# Editing a minibinder against Pcc1

The target was transcription factor Pcc1 from Candidatus Marsarchaeota group 2, possibly a single domain of the protein. Its binding site combined a beta strand at the start of the chain with a neighbouring helical surface.

Target sequence: MVKWTLRVSLRVSSISEAVYLHKVLLPDLVETPRDLVFRQRVELNTLEVTVCDVNYRRLRSTIDEVLAHCDLLIRLERATQ

Starting minibinder, 73 residues: MSGEITLTVPIILRSPDGRYVALRARFEPGPREDEVPSPTFKTFEEARQAVLAALDVLNERRRALEAEREAAQ

Modelled complex:
Amino acid sequence: MVKWTLRVSLRVSSISEAVYLHKVLLPDLVETPRDLVFRQRVELNTLEVTVCDVNYRRLRSTIDEVLAHCDLLIRLERATQ
Amino acid sequence: MSGEITLTVPIILRSPDGRYVALRARFEPGPREDEVPSPTFKTFEEARQAVLAALDVLNERRRALEAEREAAQ
Repeated sequence: MVKWTLRVSLRVSSISEAVYLHKVLLPDLVETPRDLVFRQRVELNTLEVTVCDVNYRRLRSTIDEVLAHCDLLIRLERATQ
Repeated sequence: MSGEITLTVPIILRSPDGRYVALRARFEPGPREDEVPSPTFKTFEEARQAVLAALDVLNERRRALEAEREAAQ
């Protein structure tokens, strides 16, 4: 069996924006199934998301959902500025 | 048979020109020529689709390698 490890680094314009994405994403993604390992951390203006799974379709769907949420959140933040 | 595939994707969401970052893919333990620079993208949507497409390619290569190993045994 092949275990997937995908690491995505999202570099944003400010530390406060990275912290915002981190806080909003965390509750939705922490409750994933035990077979899927999900980690999320912020370092300066970079949000790093790591997903590990043996199931490719679940990994792909998780990454797609994370990216779609980030896009939405950034659009919303820019609209209130 | 156990293995691990690592893909690192640096994405810049708020570049000054509104472009998004190039995708870098690396197989481990794959051949080093798996590293391919990707173009930048005008929208987050295009960058997202590029990441998903790269994952699909990597998965197809993984399945092909597994099939070759099974045939050799």

The binder's first strand paired with the target's strand, while its first helix reached from target D71 across to W4. Each candidate added swaps to the best design so far, called the parent. All structures and binding outcomes here were computed, and none was measured.

## Candidate 1: R48M+D56E+E66Q

R48M+D56E+E66Q scored below the parent and could not be placed reliably. In the parent's helix, R48 and D56 formed salt bridges with target D64 and R60, and E66 touched target V2. Removing one bridging charge and moving another outward may have hurt.

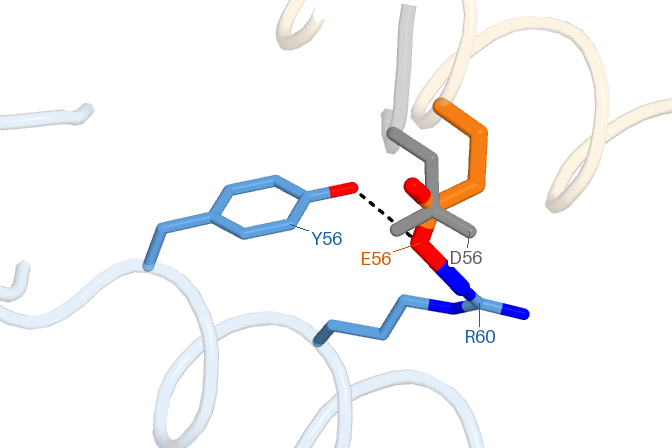
Binder D56E near target Y56 and R60, with the old side chain gray, the new one orange and target residues blue. Each close-up shows one of several predicted models, with close polar atoms joined by dashes; only those that persist from model to model count as bonds in the text.

## Candidate 2: E45A

E45A was predicted to improve binding and was kept. This helix glutamate had sat near target D71, another negative charge. Alanine only grazed D71, probably relieving the repulsion, and binder R48 gained contact with target A68.

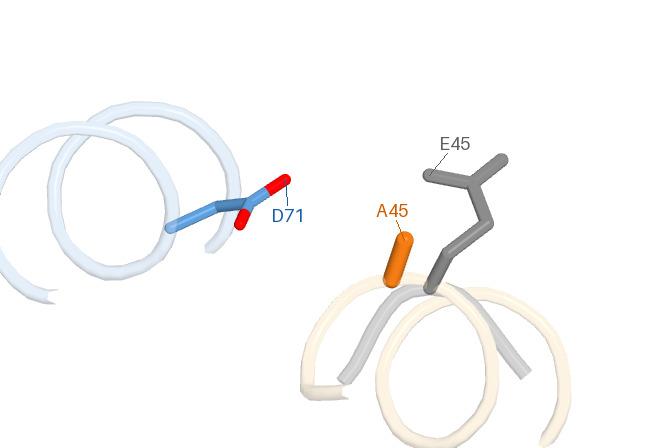
Binder E45A beside target D71.

## Candidate 3: R48E+D56L+L58V

The predicted effect of R48E+D56L+L58V was strongly negative, and the binding geometry became uncertain. These helix swaps reversed the charge facing target D64 and removed the polar partner of target Y56 and R60, both plausible costs. Binder L58 had only brushed target W4.

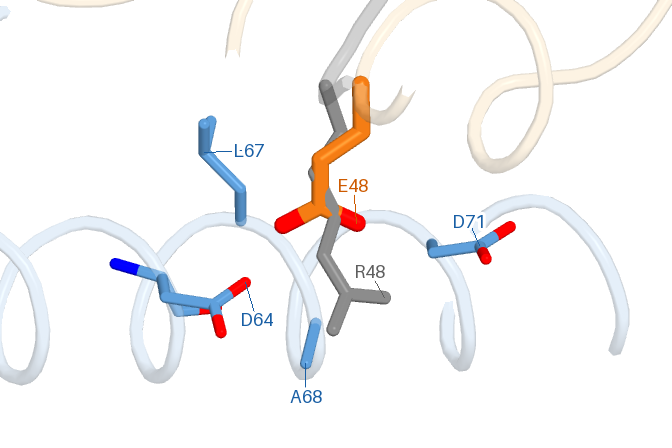
Binder R48E laid onto the parent's pose, with target D64, L67, A68 and D71.

## Candidate 4: I12Q+L52R

I12Q+L52R reduced predicted binding, leaving no dependable model of the complex. The binder's strand residue I12 had rested against target R11, and its helix residue L52 against R60 and D64. Polar replacements may have spoiled that packing, with arginine also facing R60's positive charge.

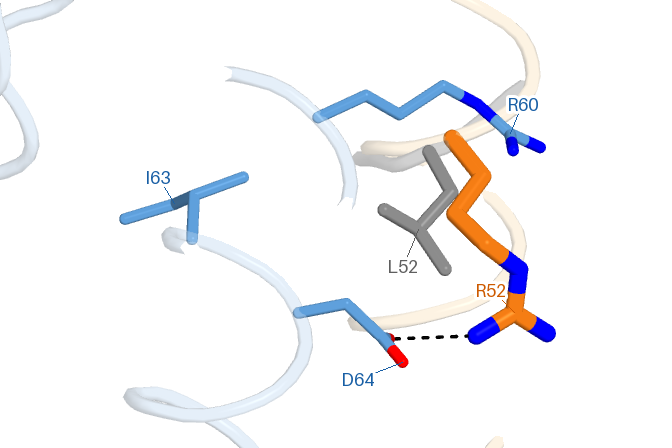
Binder L52R with target R60, I63 and D64.

## Candidate 5: N59E

N59E scored below the parent. Both asparagine and glutamate lay against target W4 and Y56 from this helix position, so the contacts did not explain the drop.

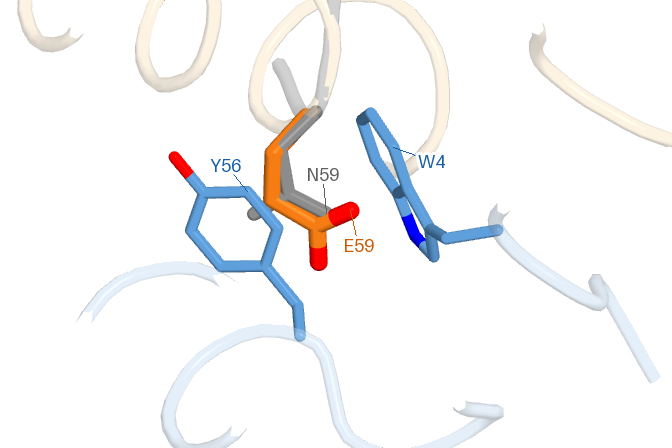
Binder N59E beside target W4 and Y56.

## Candidate 6: L13I+D17E+R19E

With L13I+D17E+R19E, predicted binding was essentially unchanged, and the parent stayed. Binder strand position 13 kept its backbone hydrogen bond to target R11 but lost V12 and I74. In the binder's loop, position 19 let go of target R78, while 17 had no lasting contact either way. New contacts from binder L55 to target W4 and L59 may have compensated.

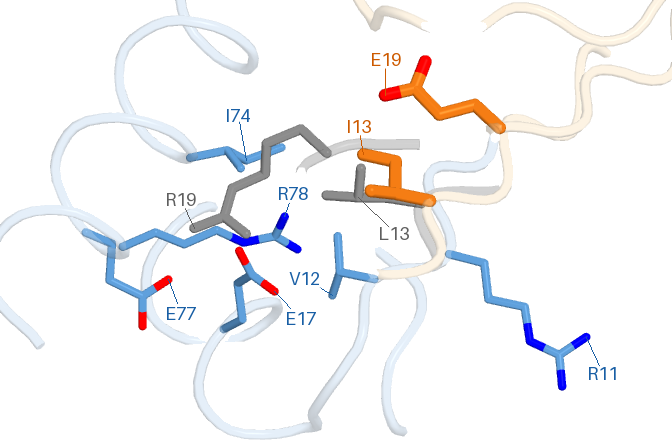
Binder L13I+R19E with target R11, V12, E17, I74, E77 and R78.

## Candidate 7: P16K

P16K scored about level with the parent and was not kept. Neither side chain at this loop position held a contact with the target.

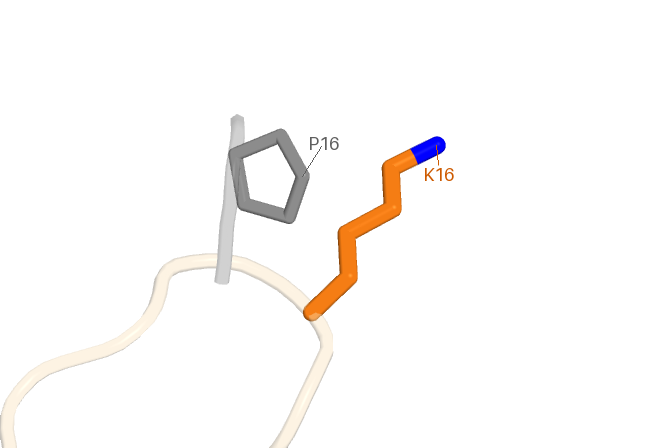
Binder P16K, with the old binder laid onto the new pose and no target residue close enough to draw.

## Candidate 8: G3W+D56Y+R62H

G3W+D56Y+R62H was predicted to impair binding, and its placement was unresolved. In the parent, G3 paired with the backbone of target K3, D56 bonded to target Y56 and R60, and R62 lay against target V2 and W4. Losing the D56 salt bridge or fitting in new rings could have been costly.

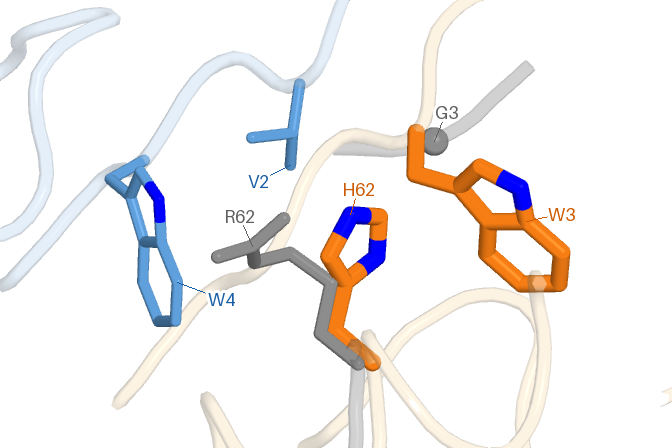
Binder G3W+R62H with target V2 and W4.

## Candidate 9: P10R+L13E

P10R+L13E scored above the parent and replaced it. On the binder's strand, E13 kept the backbone bond to target R11 and traded contacts with V12 and I74 for a salt bridge to R78. That bridge may have outweighed two new like-charge pairings: binder E13 near target E17, and binder R10 near target R11. The old proline had only skimmed target S9. Neither swap was tested alone.

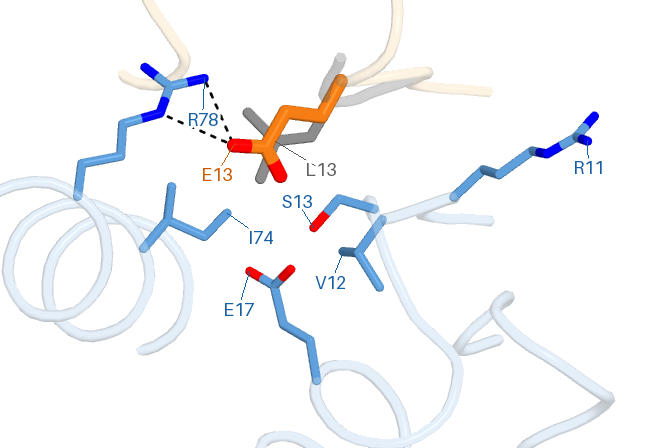
Binder L13E among target R11, V12, S13, E17, I74 and R78.

## Candidate 10: E4Q+I11Q+F44N

E4Q+I11Q+F44N was predicted to destabilize the complex greatly. From the binder's helix, F44 had nestled among target L10, L67, C70, D71 and I74, whereas asparagine reached only D71. On the binder's strand, Q11 lost target L10 and the backbone bonds to S9 and R11, and Q4 lost a hydrogen bond to target T5. The binder shifted and more strand pairing came undone, suggesting that the hydrophobic side chains had helped hold it in place.

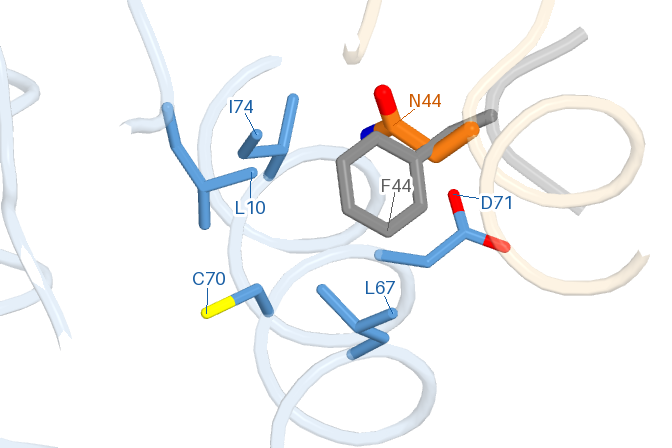
Binder F44N with target L10, L67, C70, D71 and I74.

## Candidate 11: R19V+T40G+N59E

The predicted effect of R19V+T40G+N59E was positive, and all three swaps were carried forward. Binder E59 hydrogen-bonded to target W4 and still touched Y56. Loop positions 19 and 40 had no stable target contact before or after, but binder E13 gained target I74, and binder S15 bonded to target R78. Since N59E alone had scored lower, its effect apparently depended on the loop swaps or the newer parent.

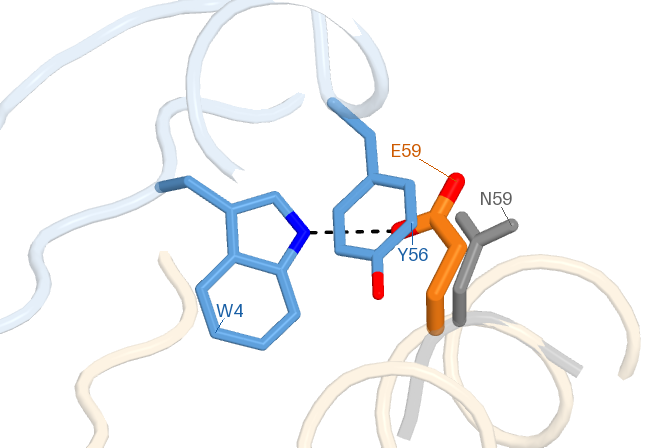
Binder N59E with target W4 and Y56.

## Candidate 12: G3L

G3L was predicted to stabilize the complex and gave the new parent. Leucine kept the backbone bond to target K3, added one to M1 and leaned against V2. Replacing flexible glycine probably firmed up this end of the binder's strand while burying hydrophobic surface. Binder I5 also regained target V2, although binder S15 lost its bond to target R78.

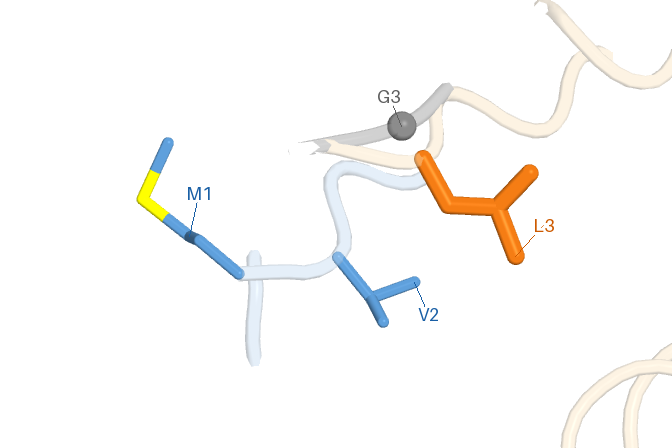
Binder G3L beside target M1 and V2.

## Candidate 13: E59H

Predicted binding was reduced by E59H. Histidine met target W4 and Y56 as glutamate had, leaving no clear local cause. Farther off, binder E13 and R14 approached like charges on target E17 and R78, respectively.

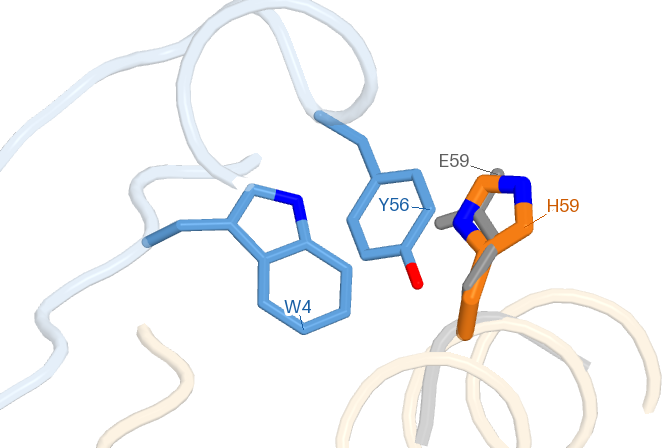
Binder E59H with target W4 and Y56.

## Candidate 14: L7Y+F44Y+L52F

L7Y+F44Y+L52F scored far below the parent. Binder Y44 hydrogen-bonded to the backbone of target L67 but lost C70 and I74. Binder Y7 added target W4, and F52 added target I63 and L67. Meanwhile binder V51 lost target L67, and binder L55 lost target Y56 and L59, so the bulkier rings may have displaced well-seated neighbours.

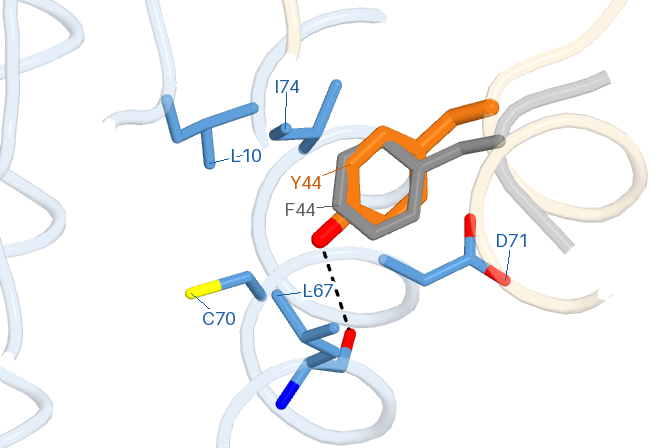
Binder F44Y among target L10, L67, C70, D71 and I74.

## Candidate 15: E59P

E59P was predicted to impair binding severely. Proline still touched target W4 and Y56, but binder L55 lost target Y56 and L59, and binder D56 lost its backbone bond to Y56. Proline cannot donate a backbone hydrogen bond and likely distorted the helix.

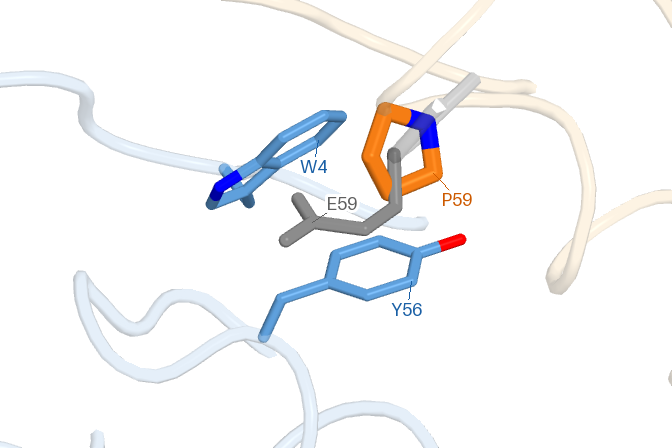
Binder E59P beside target W4 and Y56.

## Candidate 16: E59A

E59A sharply reduced predicted binding. Alanine suits helices and retained target W4 and Y56, although binder L55 slipped off target L59. A longer polar side chain may have mattered, but the contacts did not account for so large a drop.

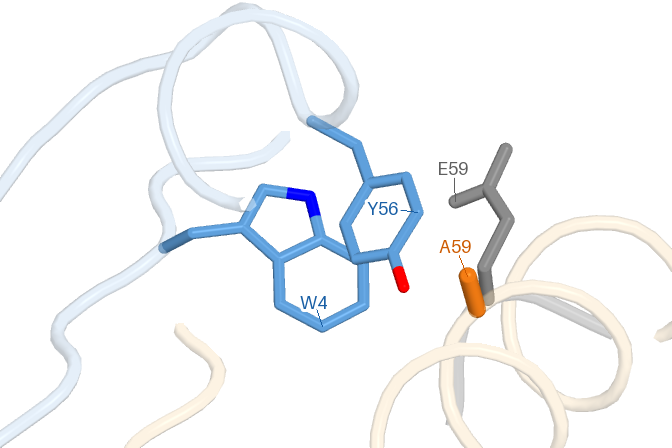
Binder E59A with target W4 and Y56.

## Candidate 17: D56N

D56N left predicted binding about the same and was not adopted. Asparagine preserved the bonds to target Y56 and replaced the salt bridge to R60 with a hydrogen bond. This suggested that short, polar geometry mattered more here than charge.

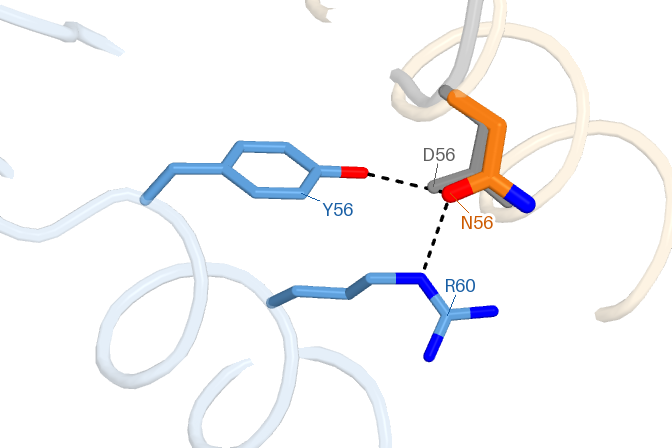
Binder D56N near target Y56 and R60.

## Candidate 18: I11V+E13P

For I11V+E13P, the predicted effect was strongly negative. The binder's smaller V11 lost target V8. Binder P13 touched target L10 and I74 and bonded to R78 through its backbone, but gave up the salt bridge and the pairing with target R11. Interrupted strand pairing was a likely contributor.

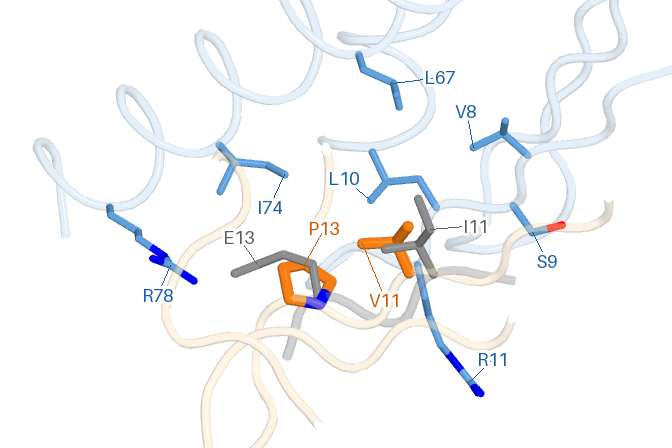
Binder I11V+E13P with target V8, S9, L10, R11, L67, I74 and R78.

## Candidate 19: L7Y

L7Y alone scored below the parent. Tyrosine kept the backbone bonds to target T5 and R7, but its side chain met W4 instead of L6. Binder L58 lost target W4, and binder L55 lost target Y56 and L59, as though the ring had crowded the helix away.

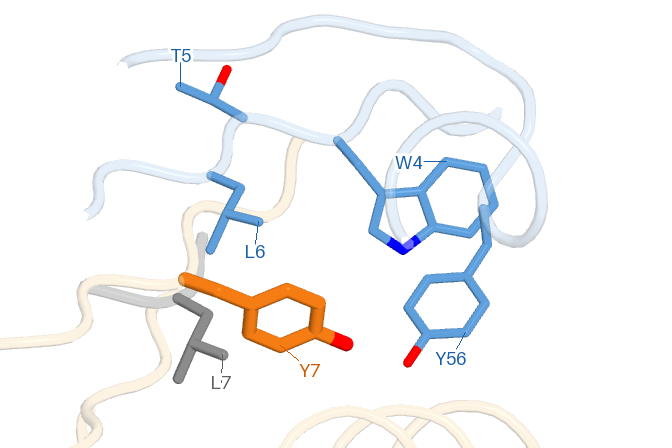
Binder L7Y with target W4, T5, L6 and Y56.

## The resulting design: G3L+P10R+L13E+R19V+T40G+E45A+N59E

Candidate 12 was the best overall, scoring far above the starting design with a confidently predicted interface.

Final sequence: MSLEITLTVRIIERSPDGVYVALRARFEPGPREDEVPSPGFKTFAEARQAVLAALDVLEERRRALEAEREAAQ

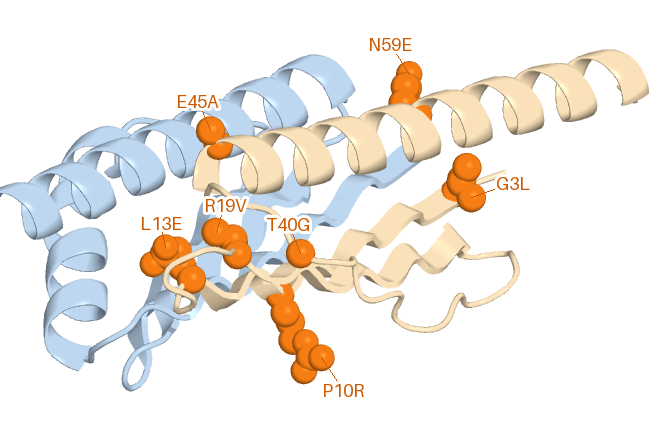
The final complex, with the target pale blue, the binder pale orange and side chains that differ from the start as orange spheres.

## What Pcc1 wants from a binder

The predictions favored an unbroken binder strand, with positions 3, 5, 7, 9, 11 and 13 pairing along target M1 to R11. Aliphatic side chains suited most of it, including leucine at 3 against target V2, leucine at 7 against L6 and isoleucine at 11 against V8 and L10. Glutamate at 13 complemented target R78.

On the binder's helix, they favored phenylalanine at 44 in the largely hydrophobic patch around target L67, supported by aliphatic V51, L52, L55 and L58. Around these sat a small neutral residue at 45 near target D71, arginine at 48 for target D64, and aspartate or asparagine at 56 for target Y56 and R60. Glutamate at 59, against target W4 and Y56, was preferred only in the later designs.

The predictions argued against a negative charge at binder position 45, tyrosine at 7, and histidine, alanine or proline at 59. With less certainty, because the swaps came in groups, they also disfavored proline at 13, polar replacements at 11, 44 and 52, and loss of the positive charge at 48.